# Binder Positions at a Helical Surface of a DUF1127 Domain-Containing Protein

The binder, a nanobody (VHH), covers a surface built from three helical stretches of the target and the loops between them. Much of this surface is greasy, with alanine, leucine and isoleucine side chains exposed, but acidic residues are scattered through it. The target is a DUF1127 domain-containing protein from Rhodobacterales.

Target sequence: MAFTVSTPSIFRPTFADILRAKFDDVKTAIAQRRTYKATFNELAVLSNRELADLGIFRCDIKRIALEAAYGA

Starting binder sequence: QVQLQESGGGLVQAGGSLRLSCAASGSPGHPVIVTWYRQAPGKQREWVATMIGLYYKQYASSVEGRFTLSRDNAKNTVYLQMNSLKPEDTAVYYCNLRQNGREYWGQGTQVTVSS

Folding the sequences together gives this model.
Amino acid sequence: MAFTVSTPSIFRPTFADILRAKFDDVKTAIAQRRTYKATFNELAVLSNRELADLGIFRCDIKRIALEAAYGA
Amino acid sequence: QVQLQESGGGLVQAGGSLRLSCAASGSPGHPVIVTWYRQAPGKQREWVATMIGLYYKQYASSVEGRFTLSRDNAKNTVYLQMNSLKPEDTAVYYCNLRQNGREYWGQGTQVTVSS
Repeated sequence: MAFTVSTPSIFRPTFADILRAKFDDVKTAIAQRRTYKATFNELAVLSNRELADLGIFRCDIKRIALEAAYGA
Repeated sequence: QVQLQESGGGLVQAGGSLRLSCAASGSPGHPVIVTWYRQAPGKQREWVATMIGLYYKQYASSVEGRFTLSRDNAKNTVYLQMNSLKPEDTAVYYCNLRQNGREYWGQGTQVTVSS
């Protein structure tokens, strides 16, 4: 049984295009993780008074850092 | 050395709008905690709004619904859009940045809302 090539190469993403998209996803995840860690550390070193001035409870720091880095 | 430059203040009639900018220079990263404060003559400095990281925003009740935080990461700038301005909003507005365990202040920008 002979098969005709069913997809023109012009209309398919190349293997390089697929790898590039995966690489961009990894870069995004790394940047978000760095933002989370930086945000958590900035909030964690604040005194209770400094947190109160921002309207933040110490028990909420992890939740706020996750939202700050990854969104709602 | 991180430096902050506020801009966008001025004189506006009640009901009008202004957009304040807080541009950070000298930092290799994005601002982590950006806070707007304001101080009217003869009054204590008042917290207005805080942006934390990329997406977390919090507003004082007196400005919620009228003021909106946003950012432009390419310019390393945070904006405060002030709508429906009232004479009570008249103050010097200050930008504060916390990053890498350090705190930085701008010089302030005057906002005056006439009746």

Residues are numbered sequentially along each chain. In the starting design, CDR1 and Ile52 lie over the target's first helical stretch, around Thr39, Glu42 and Leu43. The rest of CDR2 runs along the last one, from Ile64 to Gly71. CDR3 reaches Glu42, Leu46 and Glu50.

Structures and binding outcomes alike are computed: every verdict below rests on modelled interfaces, not on experiments.

## CDR2 on the last helix

The first trial makes three edits to the starting design, Thr35Ser+Ile52Val+Tyr56Asn. The Thr35Ser+Ile52Val+Tyr56Asn variant is predicted to bind the target far worse. Binder Tyr56 lies against target Ile64, Glu67 and Ala68; Asn56 keeps only Ile64 and adds a hydrogen bond to Glu67. Val52 moves from target Leu43 to Ile64, while Ser35 changes little. Backbone hydrogen bonds from binder Leu54 and Tyr55 to target Ala68 also disappear. Losing the aromatic ring probably hurts, but the edits are not separated. The starting design remains the running best.

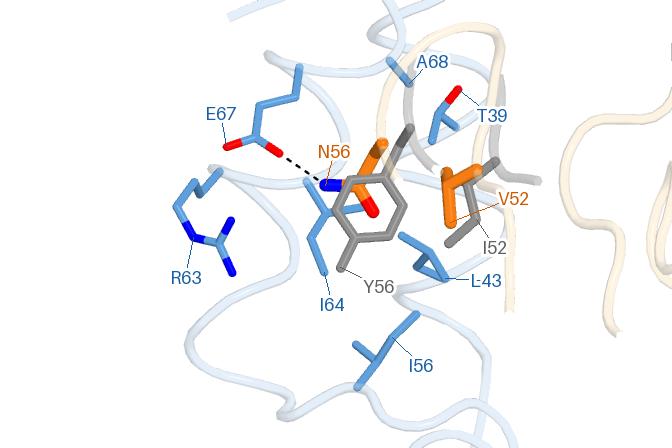
Close-up of Ile52Val and Tyr56Asn near target Leu43, Ile64, Glu67 and Ala68, with the old side chain gray, the new one orange and the target's residues blue. These views use one predicted model apiece and draw its polar contacts as dashes; a bond that most other predictions lack is treated as absent in the text.

The second trial pairs a CDR2 edit with a CDR3 edit, Tyr55Phe+Gly101Arg. If the binder is given Tyr55Phe+Gly101Arg, it will likely bind the target worse. Phe55 keeps every contact of Tyr55: the backbone hydrogen bond with target Ala68 and the packing along Ala68, Ala69, Tyr70 and Gly71. Arg101 keeps the backbone hydrogen bond to target Glu42 and adds contact with Val45. These contacts do not explain the loss, and neither edit can be blamed alone. The running best is unchanged.

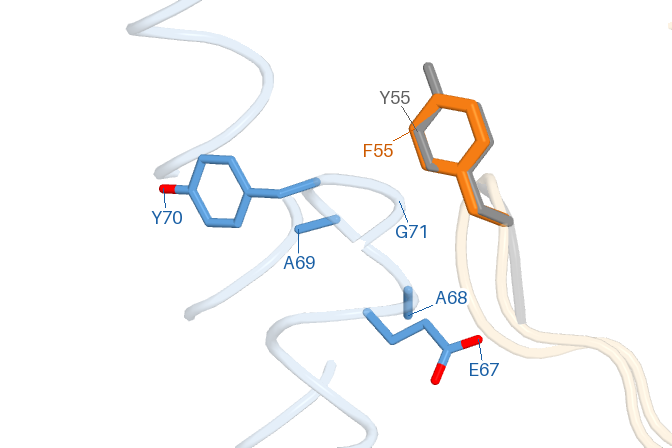
Close-up of Tyr55Phe beside target Ala68, Ala69, Tyr70 and Gly71.

## CDR2 and the tip of CDR3

The next trial edits both loops of the starting design, Leu54Pro+Gly101Tyr. Leu54Pro+Gly101Tyr yields a binder that, compared to the running best, is predicted to grip the target more firmly. Pro54 gives up the packing on target Thr35 and the backbone hydrogen bond with Ala68, now only grazing both. Tyr101 keeps the backbone hydrogen bond to target Glu42 and gains packing on Asn41, Glu42 and Val45. The new aromatic surface plausibly outweighs what Pro54 gives up, though the pair is tested only together. Both edits are carried forward.

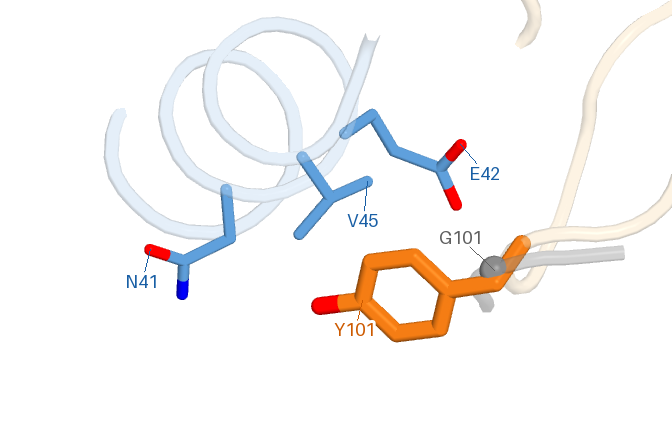
Close-up of Gly101Tyr with target Asn41, Glu42 and Val45.

On this new running best, the fourth trial makes three CDR2 edits, Ile52Gln+Pro54Glu+Gln58Asn. The Ile52Gln+Pro54Glu+Gln58Asn variant is predicted to bind the target worse. The binder shifts on the surface. Ile52 had rested against target Leu43 and Ala68, whereas Gln52 meets Ile64. Glu54 finds no lasting contact, and Asn58 gains a hydrogen bond to the backbone of target Gly55. Binder Ile33, Thr35 and Trp47 all lose target Leu54. Putting polar Gln in place of greasy Ile is a likely cost, but the three edits are not isolated. None is kept.

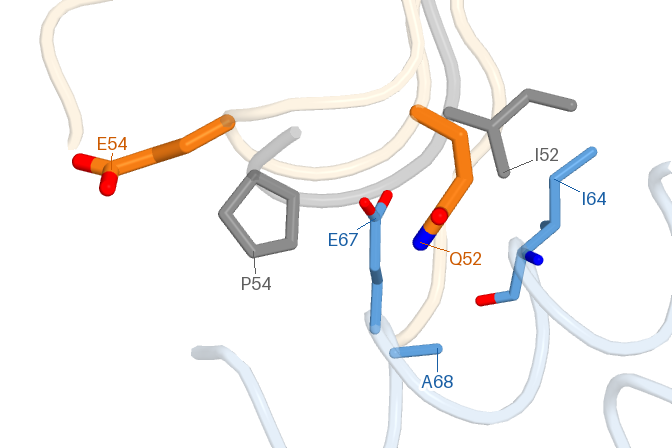
Close-up of Ile52Gln and Pro54Glu near target Ile64, Glu67 and Ala68, with the old binder laid onto the new pose.

The fifth trial changes one CDR1 residue and both CDR2 tyrosines, Thr35Ile+Tyr55Arg+Tyr56Ser. If the binder is given Thr35Ile+Tyr55Arg+Tyr56Ser, it will likely bind the target far worse. Ile35 still rests against target Leu54. Arg55, however, keeps only Gly71 of the four residues Tyr55 covers, and Ser56 merely grazes Ile64, Glu67 and Ala68. The large drop is consistent with losing two aromatic side chains at once, though their shares cannot be divided. The running best stands.

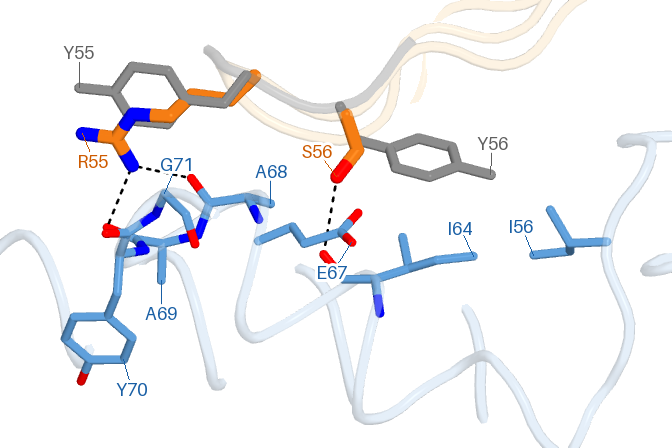
Close-up of Tyr55Arg and Tyr56Ser near target Ile64, Glu67, Ala68, Ala69, Tyr70 and Gly71.

## CDR3 and CDR1 over the first helix

The sixth trial is a single CDR3 edit, Asn100Asp. Asn100Asp yields a binder that, compared to the running best, is predicted to grip the target just as firmly. Residue 100 touches target Glu42 through a hydrogen bond made by its own backbone, and that bond survives. Because the side chain takes no part in it, the swap probably matters little here. The edit is not carried forward.

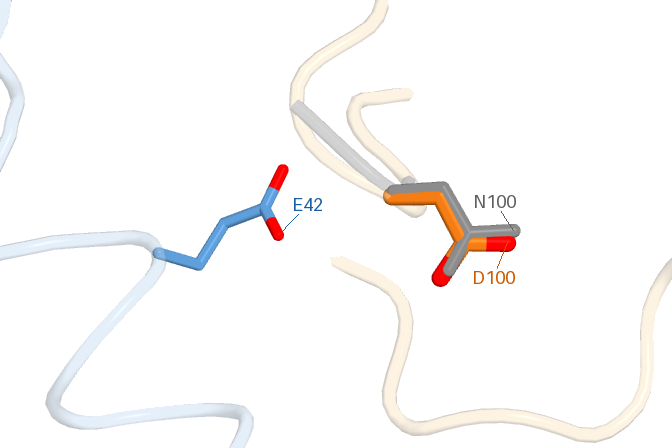
Close-up of Asn100Asp beside target Glu42.

The seventh trial edits two neighbors in CDR1, His30Tyr+Pro31Met. The His30Tyr+Pro31Met variant is predicted to bind the target about as well. His30 only grazes target Ala38, and Pro31 packs against it; neither Tyr30 nor Met31 holds a contact. Binder Val32 takes up Ala38 instead, which may compensate. Neither edit is kept.

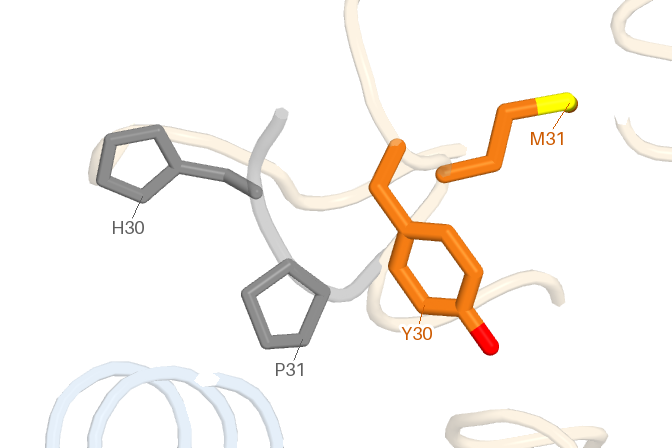
Close-up of His30Tyr and Pro31Met, with the old binder laid onto the new pose and no target residue close enough to be drawn.

## The CDR2 ridge

The eighth trial places two tryptophans in CDR2 and changes CDR3, Pro54Trp+Tyr56Trp+Gln99Asn. If the binder is given Pro54Trp+Tyr56Trp+Gln99Asn, it will likely bind the target worse. Trp54 gains packing and a hydrogen bond on target Thr35, plus a backbone hydrogen bond with Ala68. Trp56 keeps Tyr56's contacts and adds Ile56. Asn99, like Gln99, only brushes Glu42. Meanwhile binder Ile33 and Thr35 lose target Leu54, and Tyr37 loses its hydrogen bond to the backbone of Asp53. The bulkier rings may disturb those central contacts, but no single edit is identified. The running best stays.

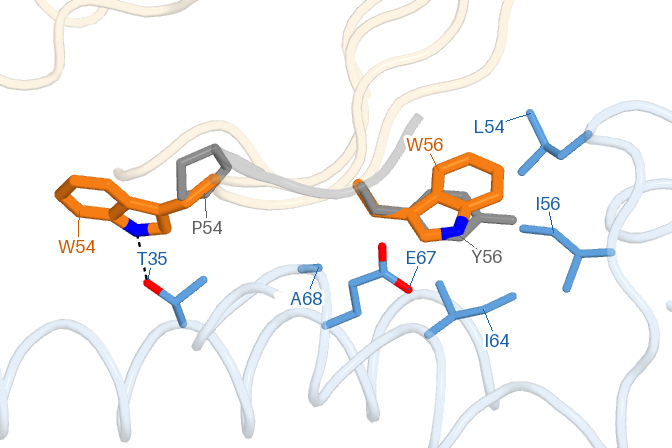
Close-up of Pro54Trp and Tyr56Trp near target Thr35, Ile56, Ile64, Glu67 and Ala68.

The ninth trial puts valine at one position in CDR2 and one in CDR3, Tyr55Val+Gln99Val. Tyr55Val+Gln99Val yields a binder that, compared to the running best, is predicted to grip the target far less firmly. Val55 gives up target Ala68, Ala69 and Tyr70, keeps Gly71 and meets Glu67 and Ala72. Binder Tyr56 loses Glu67 and Ala68, and Ile52 loses Ala68. Val99 grazes Glu42 as Gln99 does. The smaller, non-aromatic side chain at 55 is the likelier cause, without proof. Neither edit is kept.

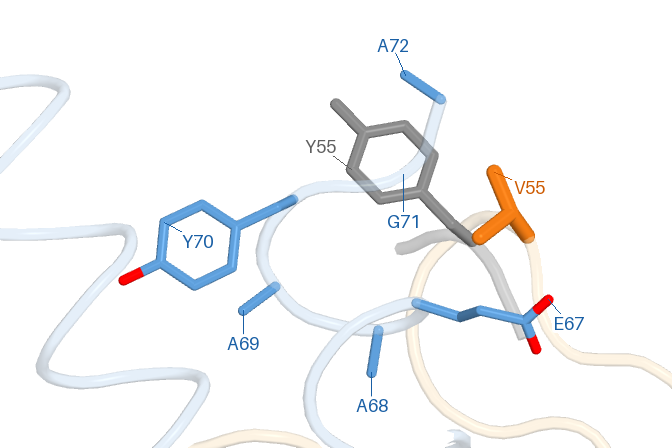
Close-up of Tyr55Val near target Glu67, Ala68, Ala69, Tyr70, Gly71 and Ala72.

The tenth trial is a single edit in the CDR2 turn, Gly53Ala. The Gly53Ala variant is predicted to bind the target better. Gly53 grazes target Ala68; Ala53 grazes both Ala68 and Thr35, and binder Arg98 now also rests against Leu54. The added methyl group probably helps by filling a little space without introducing polarity, though the contact changes are small. Ala53 joins the running best.

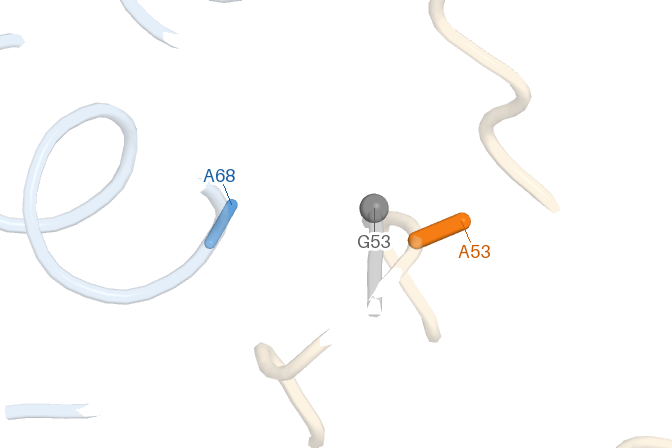
Close-up of Gly53Ala beside target Ala68.

The eleventh trial edits that new alanine and two other positions, Ala53Asn+Tyr55Met+Gln99Met. If the binder is given Ala53Asn+Tyr55Met+Gln99Met, it will likely bind the target worse. Asn53 still only grazes the surface, now reaching target Thr39 too. Met55 retains the backbone hydrogen bond with Ala68 and packing on Ala68 and Gly71, but leaves Ala69 and Tyr70 uncovered. Met99 still only brushes Glu42. Reduced coverage at 55 may contribute; the trio cannot be resolved. The running best is unchanged.

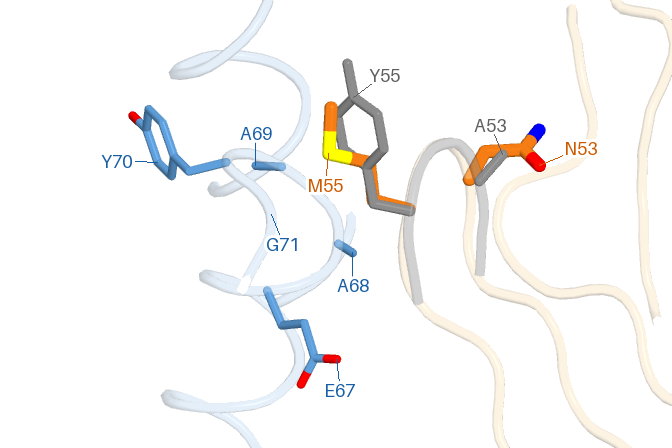
Close-up of Ala53Asn and Tyr55Met near target Glu67, Ala68, Ala69, Tyr70 and Gly71.

The twelfth trial makes three CDR2 edits, Thr50Ile+Tyr55Phe+Tyr56Val. Thr50Ile+Tyr55Phe+Tyr56Val yields a binder that, compared to the running best, is predicted to grip the target far less firmly. Thr50 makes a hydrogen bond to the backbone of target Leu54; Ile50 can only pack there. Phe55 again keeps all of Tyr55's contacts, while Val56 loses Ile64. Binder Tyr37 and Trp47 also lose hydrogen bonds to the backbones of Asp53 and Leu54. Loss of polar partners likely contributes, but the edits act together. None is kept.

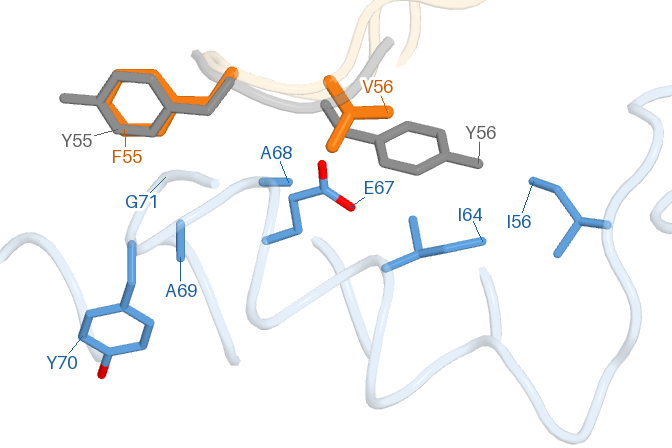
Close-up of Tyr55Phe and Tyr56Val near target Ile64, Glu67, Ala68, Ala69, Tyr70 and Gly71.

The thirteenth trial tests residue 56 alone, Tyr56Arg. The Tyr56Arg variant is predicted to bind the target worse. Arg56 still packs on target Ile64, Glu67 and Ala68 and even adds a salt bridge with Glu67. It also sits close to Arg63, a like charge, and binder Ile52 loses Thr39 and Leu43. Repulsion from Arg63 may offset the new salt bridge. Tyr56 stays.

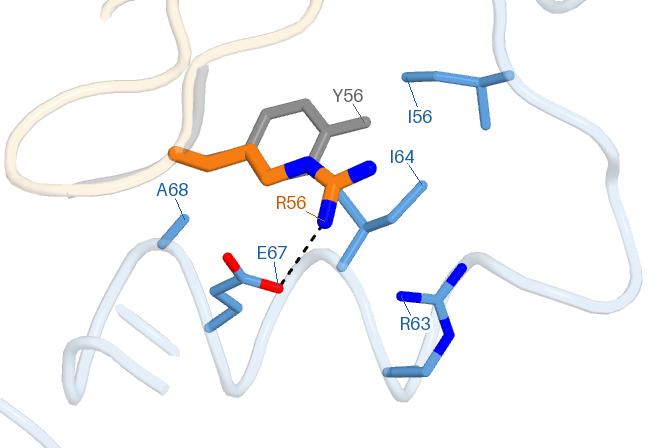
Close-up of Tyr56Arg near target Arg63, Ile64, Glu67 and Ala68.

## Loop edges and residue 56

The fourteenth trial edits one residue in each CDR, Pro31Ala+Gln58Asn+Asn100Asp. If the binder is given Pro31Ala+Gln58Asn+Asn100Asp, it will likely bind the target better. Ala31 keeps target Ala38 and Thr39 but drops Glu42. Asn58 grazes Gly55, where Gln58 has no lasting contact, and Asp100, like Asn100, just brushes Glu42. Binder Ile52 loses Leu43. These contacts do not account for the gain, which belongs to the trio as a whole. All three edits are carried forward.

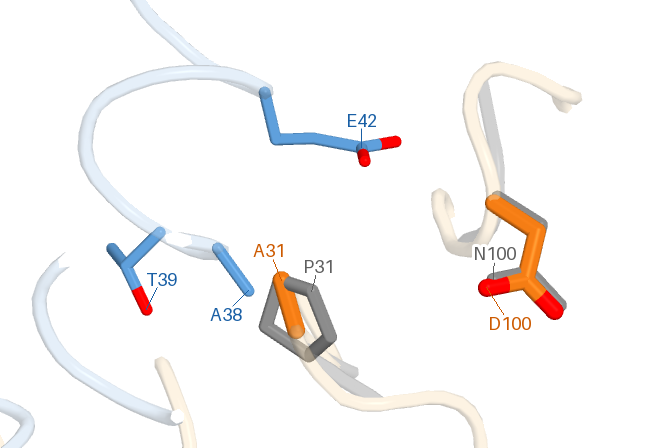
Close-up of Pro31Ala and Asn100Asp near target Ala38, Thr39 and Glu42.

The fifteenth trial returns to residue 56 alone, Tyr56Met. Tyr56Met yields a binder that, compared to the running best, is predicted to grip the target less firmly. Met56 reaches the same target residues, Ile64, Glu67 and Ala68. Binder Ile52 even regains Leu43, and Asn58 gains a hydrogen bond to the backbone of Gly55. Contact partners alone therefore do not explain the loss; the missing aromatic ring is a plausible reason. The edit is dropped.

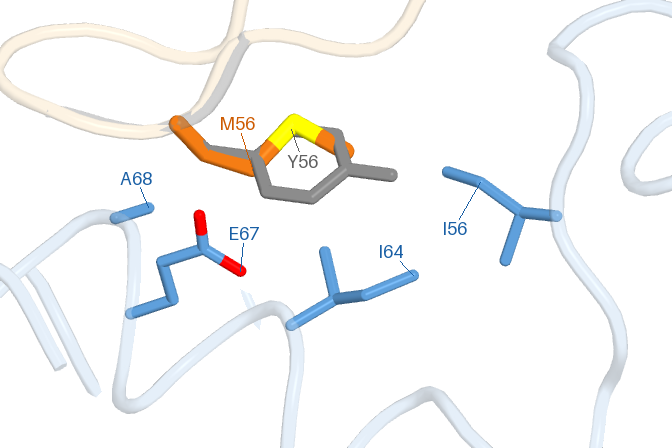
Close-up of Tyr56Met near target Ile56, Ile64, Glu67 and Ala68.

## The center and the CDR3 contacts

The sixteenth trial edits all three CDRs, Thr35Tyr+Ile52Phe+Arg98Asn. The Thr35Tyr+Ile52Phe+Arg98Asn variant is predicted to bind the target far worse. In the running best, binder Thr35 rests against target Leu54, Ile52 against Thr39 and Ala68, and Arg98 against Leu46 and Leu54 while forming a salt bridge with Glu50. The model finds no reliable placement for the edited binder, so new contacts cannot be read. Asn98 has no charge to keep that salt bridge, a likely part of the cost. The running best remains.

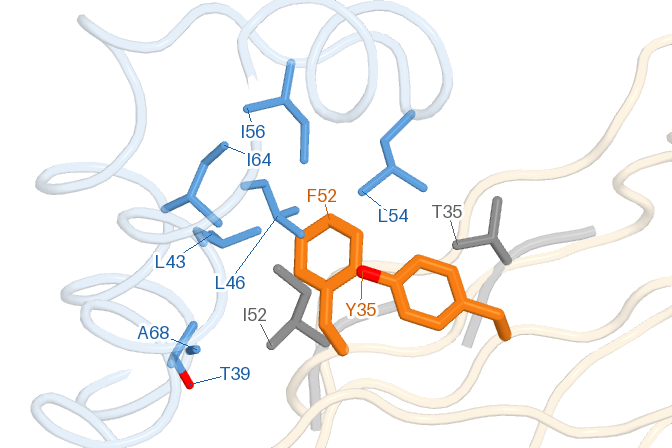
Close-up of Thr35Tyr and Ile52Phe near target Thr39, Leu43, Leu54, Ile64 and Ala68.

The seventeenth trial edits CDR2 twice and CDR3 once, Pro54Glu+Tyr56Gln+Tyr101Trp. If the binder is given Pro54Glu+Tyr56Gln+Tyr101Trp, it will likely bind the target far worse. Again no trustworthy pose emerges. At stake are Tyr56's packing on target Ile64, Glu67 and Ala68, and Tyr101's on Asn41, Glu42 and Val45. Replacing aromatic Tyr56 with polar Gln is a probable cost, but the trial cannot say whether Trp101 alone would be tolerated. Nothing is kept.

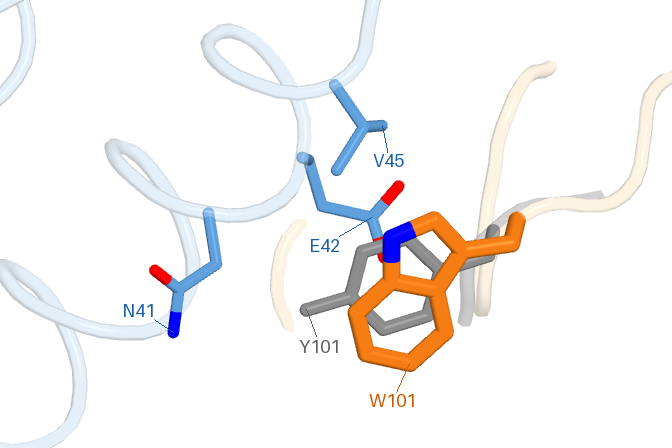
Close-up of Tyr101Trp with target Asn41, Glu42 and Val45.

The eighteenth trial also spans CDR2 and CDR3, Pro54Ala+Gln99Ile+Tyr101Asp. Pro54Ala+Gln99Ile+Tyr101Asp yields a binder that, compared to the running best, is predicted to grip the target far less firmly. Ala54 gains a backbone hydrogen bond with target Ala68, and Ile99 still only brushes Glu42. Asp101 loses the packing on Asn41, Glu42 and Val45 and the backbone hydrogen bond to Glu42. Its negative charge beside acidic Glu42 is a likely problem, though the edits are bundled. All three are dropped.

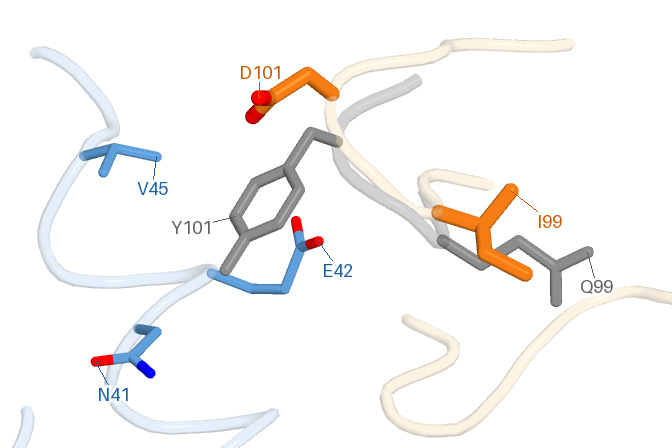
Close-up of Gln99Ile and Tyr101Asp near target Asn41, Glu42 and Val45.

The nineteenth trial is a single CDR2 edit, Ile52Thr. The Ile52Thr variant is predicted to bind the target worse. Ile52 packs on target Thr39 and Ala68; Thr52 only grazes them and Ile64. Asn58 and Asp100 gain hydrogen bonds, yet binder Ile33 loses Glu42 and Tyr37 loses its packing on Asp53. A smaller, more polar side chain probably covers this greasy patch less well. Ile52 stays.

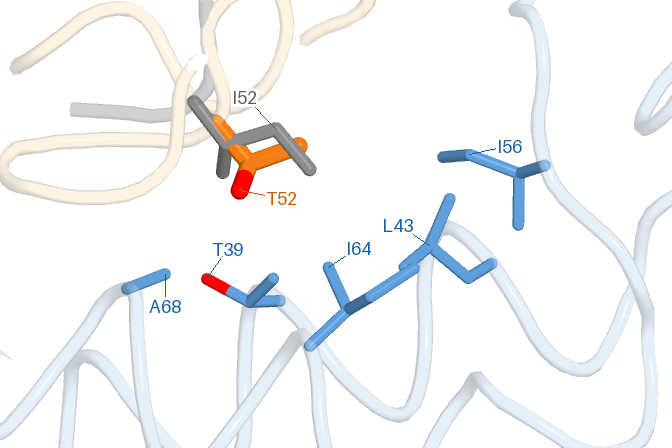
Close-up of Ile52Thr near target Thr39, Leu43, Ile64 and Ala68.

## The complete interface

The overall best is the running best set by Pro31Ala+Gln58Asn+Asn100Asp, which also carries Leu54Pro, Gly101Tyr and Gly53Ala. It is predicted to bind far better than the starting design.

Final binder sequence: QVQLQESGGGLVQAGGSLRLSCAASGSPGHAVIVTWYRQAPGKQREWVATMIAPYYKNYASSVEGRFTLSRDNAKNTVYLQMNSLKPEDTAVYYCNLRQDYREYWGQGTQVTVSS

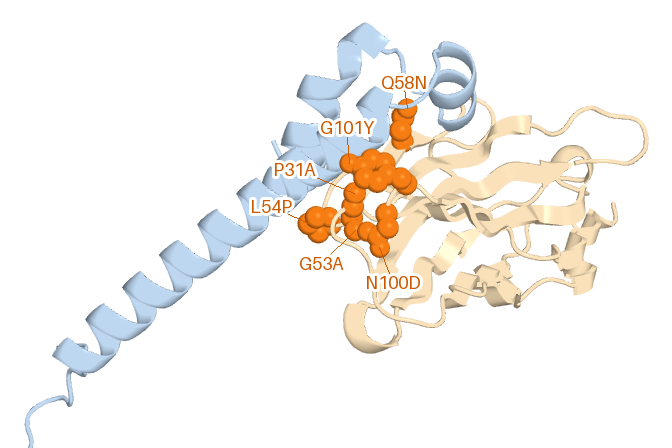
The whole final complex, with the target pale blue, the binder pale orange and the side chains that differ from the start shown as orange spheres.

## What this target wants from a binder

The predictions favor an aromatic residue at binder position 56, against target Ile64, Glu67 and Ala68. Arg and Met each lose when tested alone, and every bundled replacement loses too. Tyrosine is also the best choice seen at 55, along Ala68 to Gly71, though its replacements are always bundled and Phe keeps the same contacts.

Position 52 favors a greasy side chain of isoleucine's size over target Thr39 and Ala68. Thr loses alone; Val, Gln and Phe lose in company. At 53, small Ala is favored over Gly, while Asn appears only in a losing trio.

In CDR3, Tyr101 suits the patch formed by target Asn41, Glu42 and Val45, and an acidic residue beside Glu42 looks risky. Arg98 is worth keeping for its salt bridge with Glu50, though its only replacement is bundled. Around target Leu54, Thr35 and Thr50 are sensible to retain, with the same caution.

Pro54 arrives in a winning pair, and its later replacements all fall in losing groups, so its own value is unsettled. Positions 30, 31 and 100 seem more tolerant. The predictions advise against trading the central aromatic and greasy side chains for polar or smaller ones, and against judging an edit by its contact count alone: several losing edits keep or even gain contacts.